The target is an acyl-CoA thioesterase from Acaryochloris thomasi, or possibly one domain of it. The site spans several β-strands, their neighboring loops and both ends of the chain.

Target sequence: MLSMCNGCAQATAEVSATWVARSHRIEYLRPAYEGEQLTILTWCAEIRKVRAQRKYRFFRLADQAILATGETDWVFADAQTGRPRAMPTAVVTAFEIMADVTAAETLLLA

Starting 74-residue minibinder: QKKPFGFEIIIEPLSRGTFPYDVLIYPAKSPREKPTVRYRDRRSGKPPRPVKLSPEEAAELELILAALKGLVRQ

In silico complex, binder last:
């Protein structure tokens, strides 16, 4: 994962596992135009035994507009068999879970 | 200061204390180029540094770029 998972890639490789995207959903709310600066807020919303859900908000901060929302379900899988497997503690502790995004949006928009 | 053509995209991670970097994405300017990713250390003021992506990180980048293409109008 591109951010917010310090040490997760190393811990994943150490147990011969990989992350597979199971699904993703994007909801478009407003268009953006070429030349505009966009900001993407992302966080880990939920972790289950074998899955992690990552969420996104796409913003145009100049007018405080939410342009799109997204979510991706990632599966922790054995790298050789491709079957889902439980995350070891080192992988789980690499995530910081944020169940309530409202406070985070307030900090970004403040 | 001059900005690159296209979008400047900043990913704002919520876990600022455990991941002190901004993730900067520079979309490809042509179909033959690959997008680049850099980390900017919020604490140091040093220039952003390039990042070699793991396969999982590259897959996430492709999802983000596809979402951005769906947002953008000329």
């Amino acid at each position: 994962m591109l951010s917010m998972c310090n040490g997760c890639a190393q811990a994943t490789a150490e147990v011969s596992a990989t992350w597979v995207a199971r699904s993703h959903r994007i909801e478009y709310l407003r268009p953006a135009y070429e030349g505009e600066q966009l900001t993407i807020l992302t966080w880990c919303a939920e972790i289950r035994k074998v899955r992690a859900q990552r969420k996104y908000r796409f913003f145009r901060l100049a007018d405080q507009a939410i342009l799109a929302t997204g979510e991706t379900d990632w599966v922790f899988a054995d790298a050789q068999t491709g079957r889902p497997r439980a995350m070891p503690t080192a992988v789980v502790t690499a995530f910081e879970i944020m169940a309530d995004v409202t406070a985070a949006e307030t900090l970004l928009l403040a | 200061q001059k900005k690159p053509f296209g979008f400047e995209i900043i990913i704002e991670p919520l876990s600022r204390g455990t991941f002190p970097y901004d993730v900067l994405i520079y979309p490809a300017k042509s179909p033959r180029e690959k997008p680049t990713v850099r980390y900017r250390d919020r604490r140091s003021g040093k220039p952003p540094r390039p990042v070699k992506l793991s396969p999982e990180e590259a897959a996430e980048l492709e999802l983000i770029l596809a979402a951005l293409k769906g947002l953008v109008r000329q």

All structures and binding outcomes described here come from computation rather than experiment.

Initially, the binder's first strand pairs with the backbone of target Leu38 and Ile40. Its helix lies across the target's strands, placing Glu60 against target Arg54 and Leu71 among target Tyr28, Phe58, Leu67 and Ala68. Each variant is made from the current lead, at first the starting design. Residues belong to the binder unless marked as the target's.

## Variant 1

With Asp22 to Val and Leu71 to Ile, the binder is predicted to bind far more tightly. Asp22, on the second strand, has no stable contact, whereas Val22 rests against target Leu108. Ile71 keeps the leucine's contacts and adds packing with target Ala32. The pose shifts, and the first strand loses contacts with target Leu38 and Ile40. A nonpolar side chain plausibly suits target Leu108 better than a carboxylate, although neither replacement is tested alone. Both are carried forward.

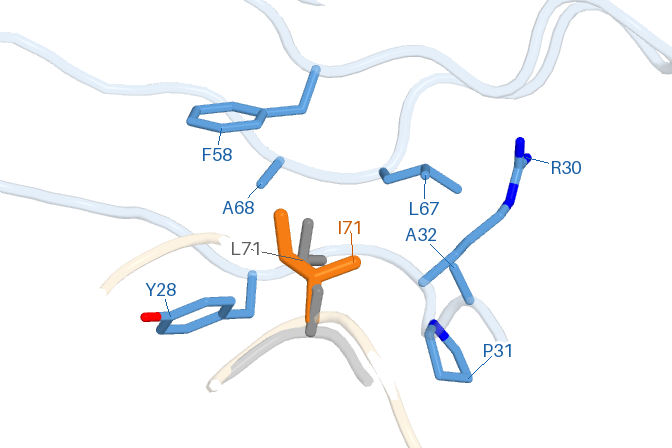
Leu71 to Ile among target Tyr28, Ala32, Phe58 and Leu67, with the old side chain gray, the new one orange and target residues blue. Dashes in these pictures mark polar contacts in a single prediction; a bond that most other predictions lack is treated as absent in the text.

## Variant 2

Swapping in Thr18 to Val, Leu24 to Arg and Leu65 to Glu is expected to give a stronger binder. Loop residue 18 leaves target Glu96 for target Met98 and Ala104, a reasonable match for nonpolar valine, while Arg16 gains a salt bridge to target Glu96. Arg24 loses the leucine's contact with target Thr39, and position 65 stays off the interface, so the loop may explain the gain. This variant becomes the current lead.

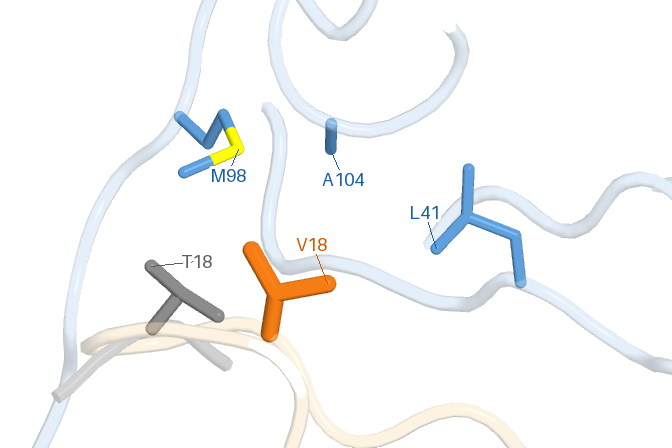
Thr18 to Val near target Leu41, Met98 and Ala104, with the old binder superposed on the new pose.

## Variant 3

Together, Gly17 to Asn, Pro27 to Arg and Glu57 to Ile are predicted to disfavor complex formation. Asn17 meets target Glu96, and Arg27 adds a salt bridge to target Glu34. In the helix, residue 57 trades target Met1 and Leu2 for target Ser3. The new polar contacts apparently fail to offset other costs, and the lead stands.

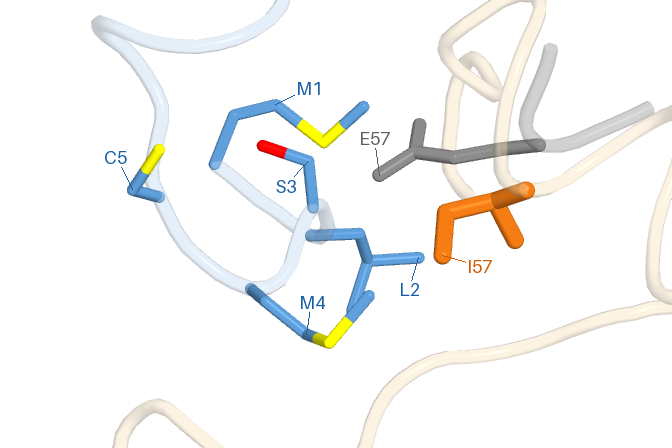
Glu57 to Ile beside target Met1 through Cys5.

## Variant 4

Applied to the current lead, Pro27 to Arg and Glu57 to Ile disfavor modelled binding. The preceding loss therefore does not require Asn17. Arg27 again pairs with target Glu34, while Ile57 only grazes target Leu2, with which Tyr21 and Glu60 lose contacts. Either this loosening or the removal of proline's backbone constraint could contribute. Neither replacement is kept.

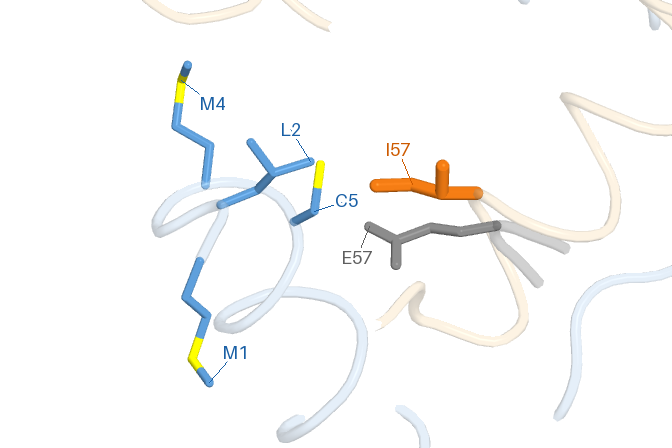
Glu57 to Ile with target Met1, Leu2, Met4 and Cys5.

## Variant 5

Next to the current lead, the variant carrying Ile11 to Phe, Leu14 to Phe, Pro27 to Gln and Glu60 to Asp has far worse predicted binding. The shorter Asp60 still bonds to target Arg54 and Tyr56 but no longer reaches target Met1, Leu2 or Trp74. Phe14 holds target Leu107 but releases target Leu108, and Phe11 makes only marginal contact. With Pro27 also removed, the cause is unresolved, and the set is discarded.

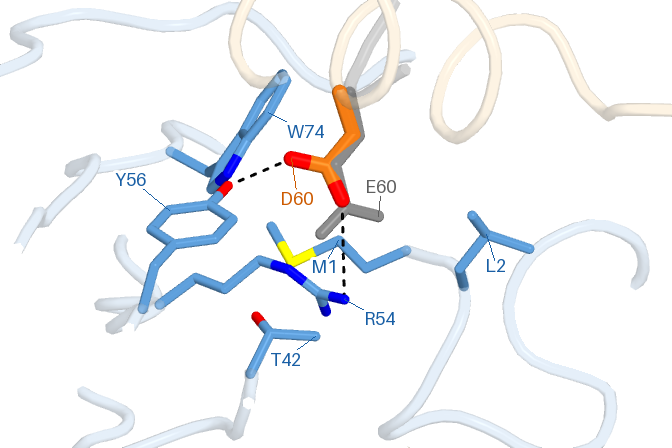
Glu60 to Asp with target Met1, Leu2, Arg54, Tyr56 and Trp74.

## Variant 6

Following Val23 to His and Tyr26 to Asn, the complex shows greatly impaired computed binding. In the lead, Val23 pairs with the backbone of target Leu38 and nestles against target Leu38 and Ile40, while Tyr26 is peripheral. A larger, polar histidine may fit this aliphatic patch poorly, but the variant cannot be placed reliably, so its contacts are unknown. The lead is retained.

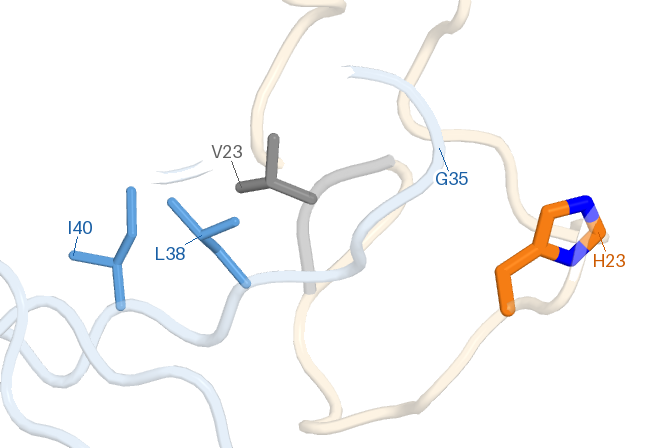
Val23 to His near target Gly35, Leu38 and Ile40, with the variant superposed on the earlier pose.

## Variant 7

With Val18 to Arg, Tyr21 to Phe and Ala59 to Leu, the binder is predicted to bind less tightly. The pose moves: residue 18 leaves target Met98 and Ala104 for target Asn6, and the backbone partner of residue 21 switches from target Ile40 to Thr42. Arginine may be ill suited to the nonpolar spot that valine occupies. These replacements are dropped.

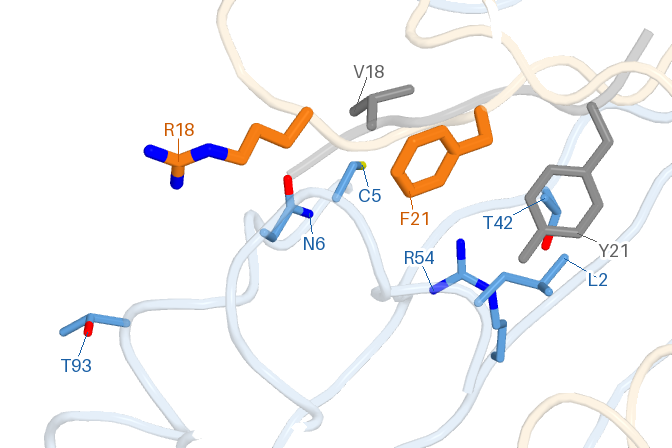
Tyr21 to Phe and Val18 to Arg near target Leu2, Asn6 and Thr42, with the old binder superposed on the new pose.

## Variant 8

Swapping in Val23 to Lys and Leu68 to Trp is expected to leave a much weaker binder. In a shifted pose, Lys23 pairs with target Ile40 instead of Leu38 and brings its positive charge near target Arg54. Helix residue 68 moves from target Phe58 to target Leu38. Charge repulsion and added bulk are both plausible causes. The lead is unchanged.

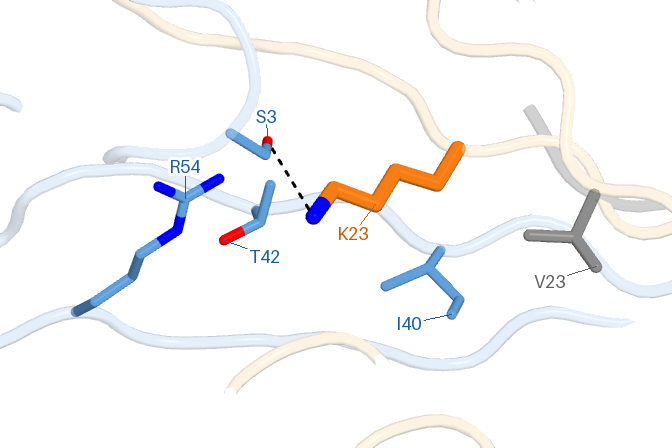
Val23 to Lys near target Ile40, Thr42 and Arg54, with the old binder superposed on the new pose.

## Variant 9

In combination, Arg16 to Ile, Leu53 to Phe, Gly70 to Leu and Arg73 to Ala strongly disfavor modelled complex formation. Ile16 forfeits the salt bridge to target Glu96, and Ala73 keeps its backbone bond to target Ala32 but loses target Pro31. Leu70 presses against target Tyr28, where glycine makes little contact. This bulk may promote the accompanying pose shift, which separates Tyr21 from target Ile40. The set is not adopted.

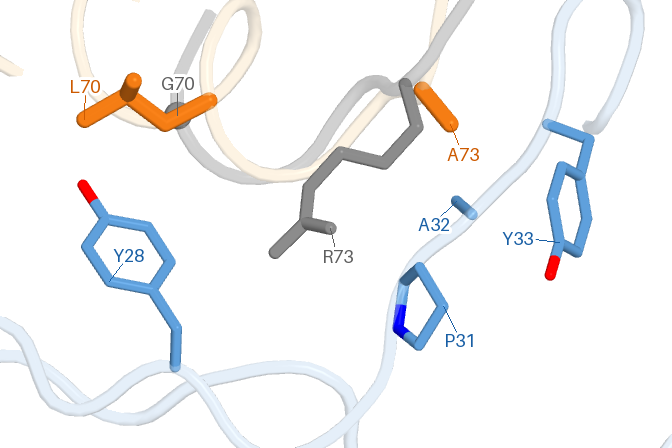
Arg73 to Ala and Gly70 to Leu with target Tyr28, Pro31, Ala32 and Tyr33.

## Variant 10

Applied to the current lead, Phe5 to Met, Ile11 to Ser, Gly17 to Ala and Phe19 to Met sharply reduce predicted binding. Met19 gains target Ser3 and Cys5, but Met5 retains little of the ring's contact with target Glu34. The Arg16 salt bridge and the backbone bond from Ile25 to target Glu36 also disappear. These scattered changes identify no single cause, and the lead stands.

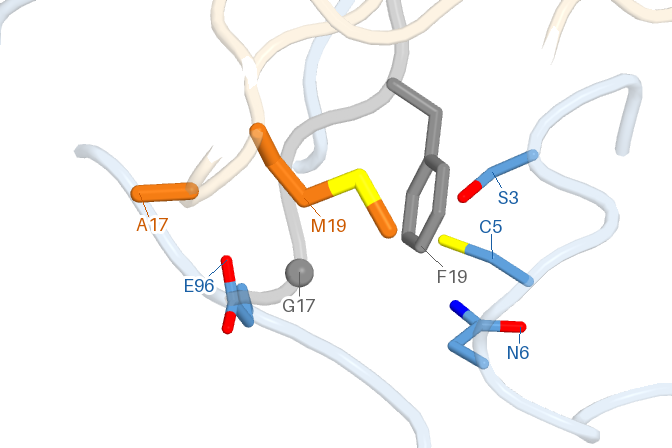
Phe19 to Met and Gly17 to Ala near target Ser3, Cys5 and Glu96, with the old binder superposed on the new pose.

## Variant 11

Next to the current lead, the variant with Ile11 to Glu, Arg24 to His and Ala66 to Arg is predicted to bind worse. Glu11 and His24 gain hydrogen bonds to target Met1 and Gln37, respectively, while Arg66, like alanine, only brushes target Tyr28. Glu57 and Glu60 lose their packing with target Met1, suggesting that contacts there are merely redistributed. The variant is set aside.

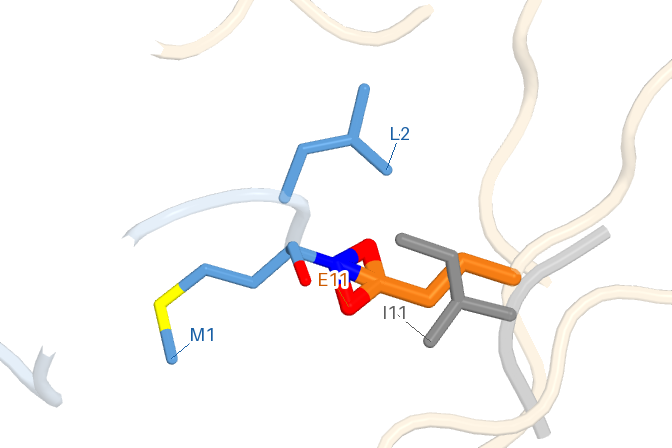
Ile11 to Glu beside target Met1 and Leu2.

## Variant 12

Following Phe5 to His, Pro20 to Leu, Tyr21 to Phe and Glu60 to Ile, computed binding is essentially unchanged. His5 still contacts target Glu34, Phe21 keeps the backbone bond to target Ile40, and Leu20 adds target Leu41. Ile60 retains only target Trp74, so the glutamate's salt bridge and hydrogen bonds seem either dispensable or compensated. The lead stays in place.

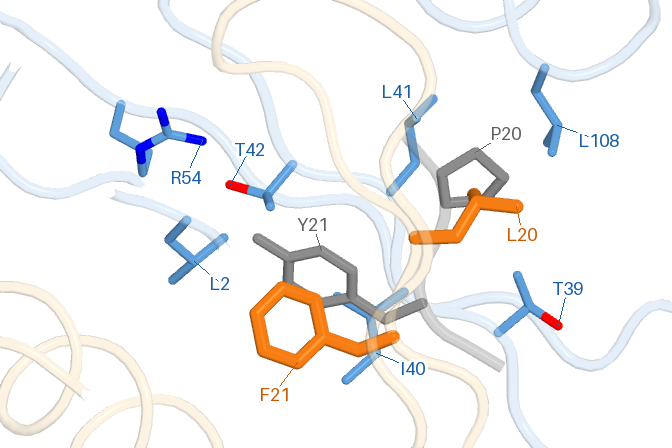
Tyr21 to Phe and Pro20 to Leu with target Ile40, Leu41, Thr42 and Leu108.

## Variant 13

With Phe5 to Leu, Ile25 to Ser, Lys52 to Glu and Glu57 to Phe, the binder is predicted to bind more tightly. Ser25 gives up the isoleucine's packing and backbone pairing but hydrogen-bonds to the backbone of target Gly35, and neighboring Arg24 engages target Gln37. Leu5 preserves contact with target Glu34, while residue 52 remains off the interface.

Phe57 only skims target Leu2. Tyr21 and Glu60 lose the same contacts as in variant 4, which suggests those are not essential. The contacts explain the gain only partly. All four replacements enter the current lead.

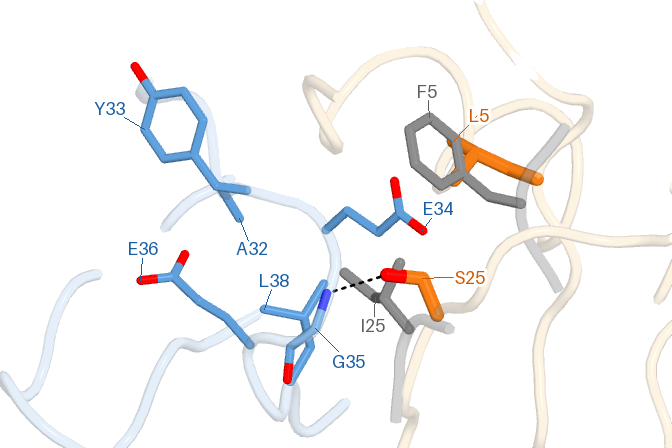
Ile25 to Ser and Phe5 to Leu with target Glu34, Gly35, Glu36 and Leu38.

## Variant 14

Swapping in Lys2 to Arg, Phe19 to Tyr, Arg24 to Lys and Ile71 to Leu is expected to leave an about equally good binder. Lys24 touches target Gln37 without the hydrogen bond, and Leu71 keeps target Tyr28, Phe58 and Leu67. That pocket seems to accept either isomer, hinting that Val22 matters more in variant 1. Nothing is carried forward.

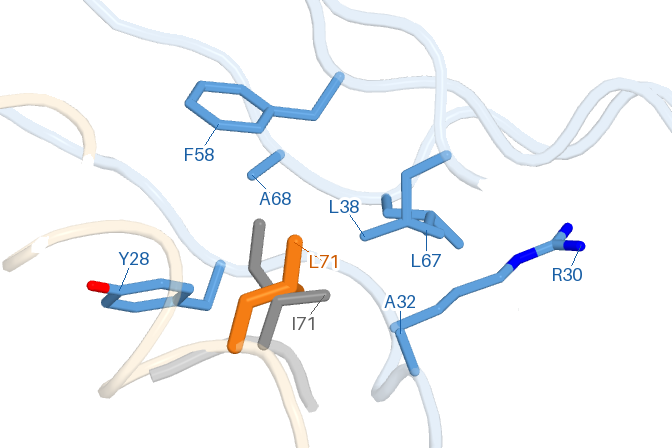
Ile71 to Leu among target Tyr28, Phe58, Leu67 and Ala68.

## Variant 15

Jointly, Leu14 to Met, Glu56 to Trp and Ile71 to Arg are predicted to strongly disfavor complex formation. Met14 keeps the leucine's partners, and Trp56 exchanges a hydrogen bond to target Thr18 for broad packing that includes target Trp74 and Phe95. Arg71 abandons target Phe58, Leu67 and Ala68 for target Arg30 and Pro31, also losing the backbone bond to target Ala32. Vacating this hydrophobic pocket is a likely cost, and the lead is retained.

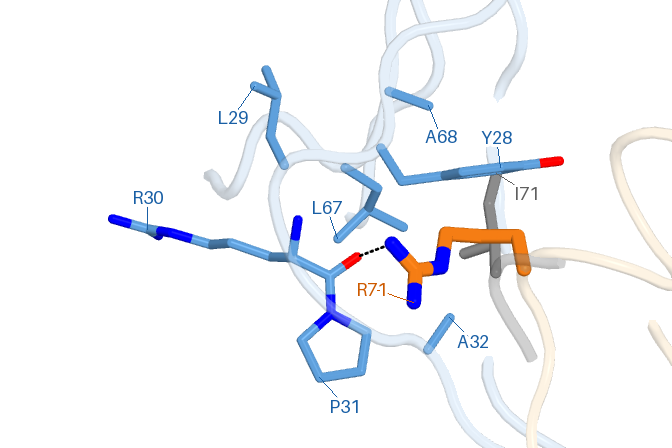
Ile71 to Arg with target Tyr28, Arg30, Pro31, Ala32 and Leu67.

## Variant 16

Applied to the current lead, Gly17 to Asn and Phe19 to Leu are roughly neutral for predicted binding. Asn17, like glycine, scarcely reaches target Glu96, while Leu19 finds target Met1 where phenylalanine has no stable partner. Both loop positions appear peripheral, and neither replacement is kept.

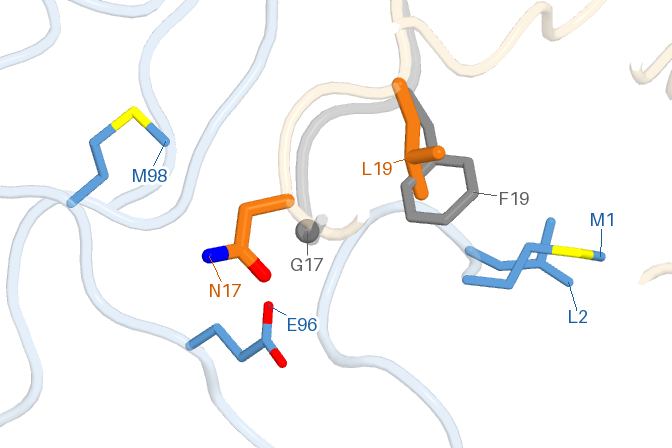
Phe19 to Leu and Gly17 to Asn with target Met1, Leu2, Glu96 and Met98.

## Final design and target preferences

The best design is variant 13, which includes the replacements of variants 1 and 2 and is predicted to bind far better than the start.

Final sequence: QKKPLGFEIIIEPLSRGVFPYVVRSYPAKSPREKPTVRYRDRRSGKPPRPVELSPEFAAELELIEAALKGIVRQ

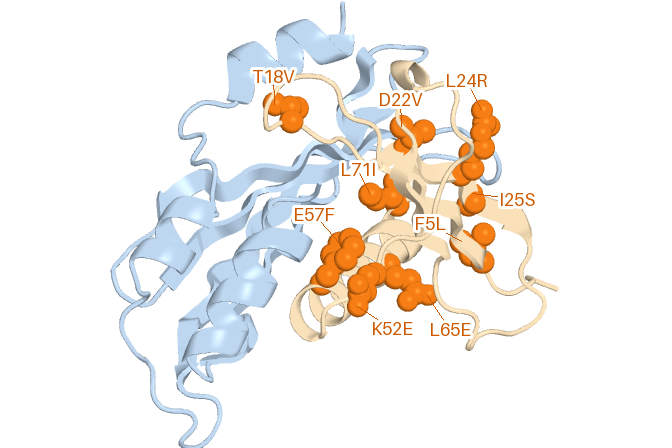
The final complex, with the target pale blue, the binder pale orange and side chains that differ from the start as orange spheres.

Because replacements come in groups, preferences at single positions are inferences. The predictions favor a strand that pairs through Tyr21 and Val23 with target Ile40 and Leu38, with compact nonpolar residues at 22 and 23 and polar ones at 24 and 25 facing target Gln37 and Gly35. Nonpolar Leu14, Val18 and Pro20 cover target Ala104, Leu107 and Leu108.

Along the helix, they favor aliphatic residues at 63, 64, 67 and 68 over target His24, Ile26, Tyr56 and Phe58, and isoleucine or leucine at 71. Backbone bonds from Ile71 and Arg73 hold the target loop around Ala32. Glu60 complements target Arg54 and Tyr56, although isoleucine is tolerated there in one combination.

The predictions argue against large polar or charged residues at 18, 23 and 71, added bulk at 68 or 70, and loss of Pro27. Extra contacts with the target's N-terminus bring no consistent predicted benefit.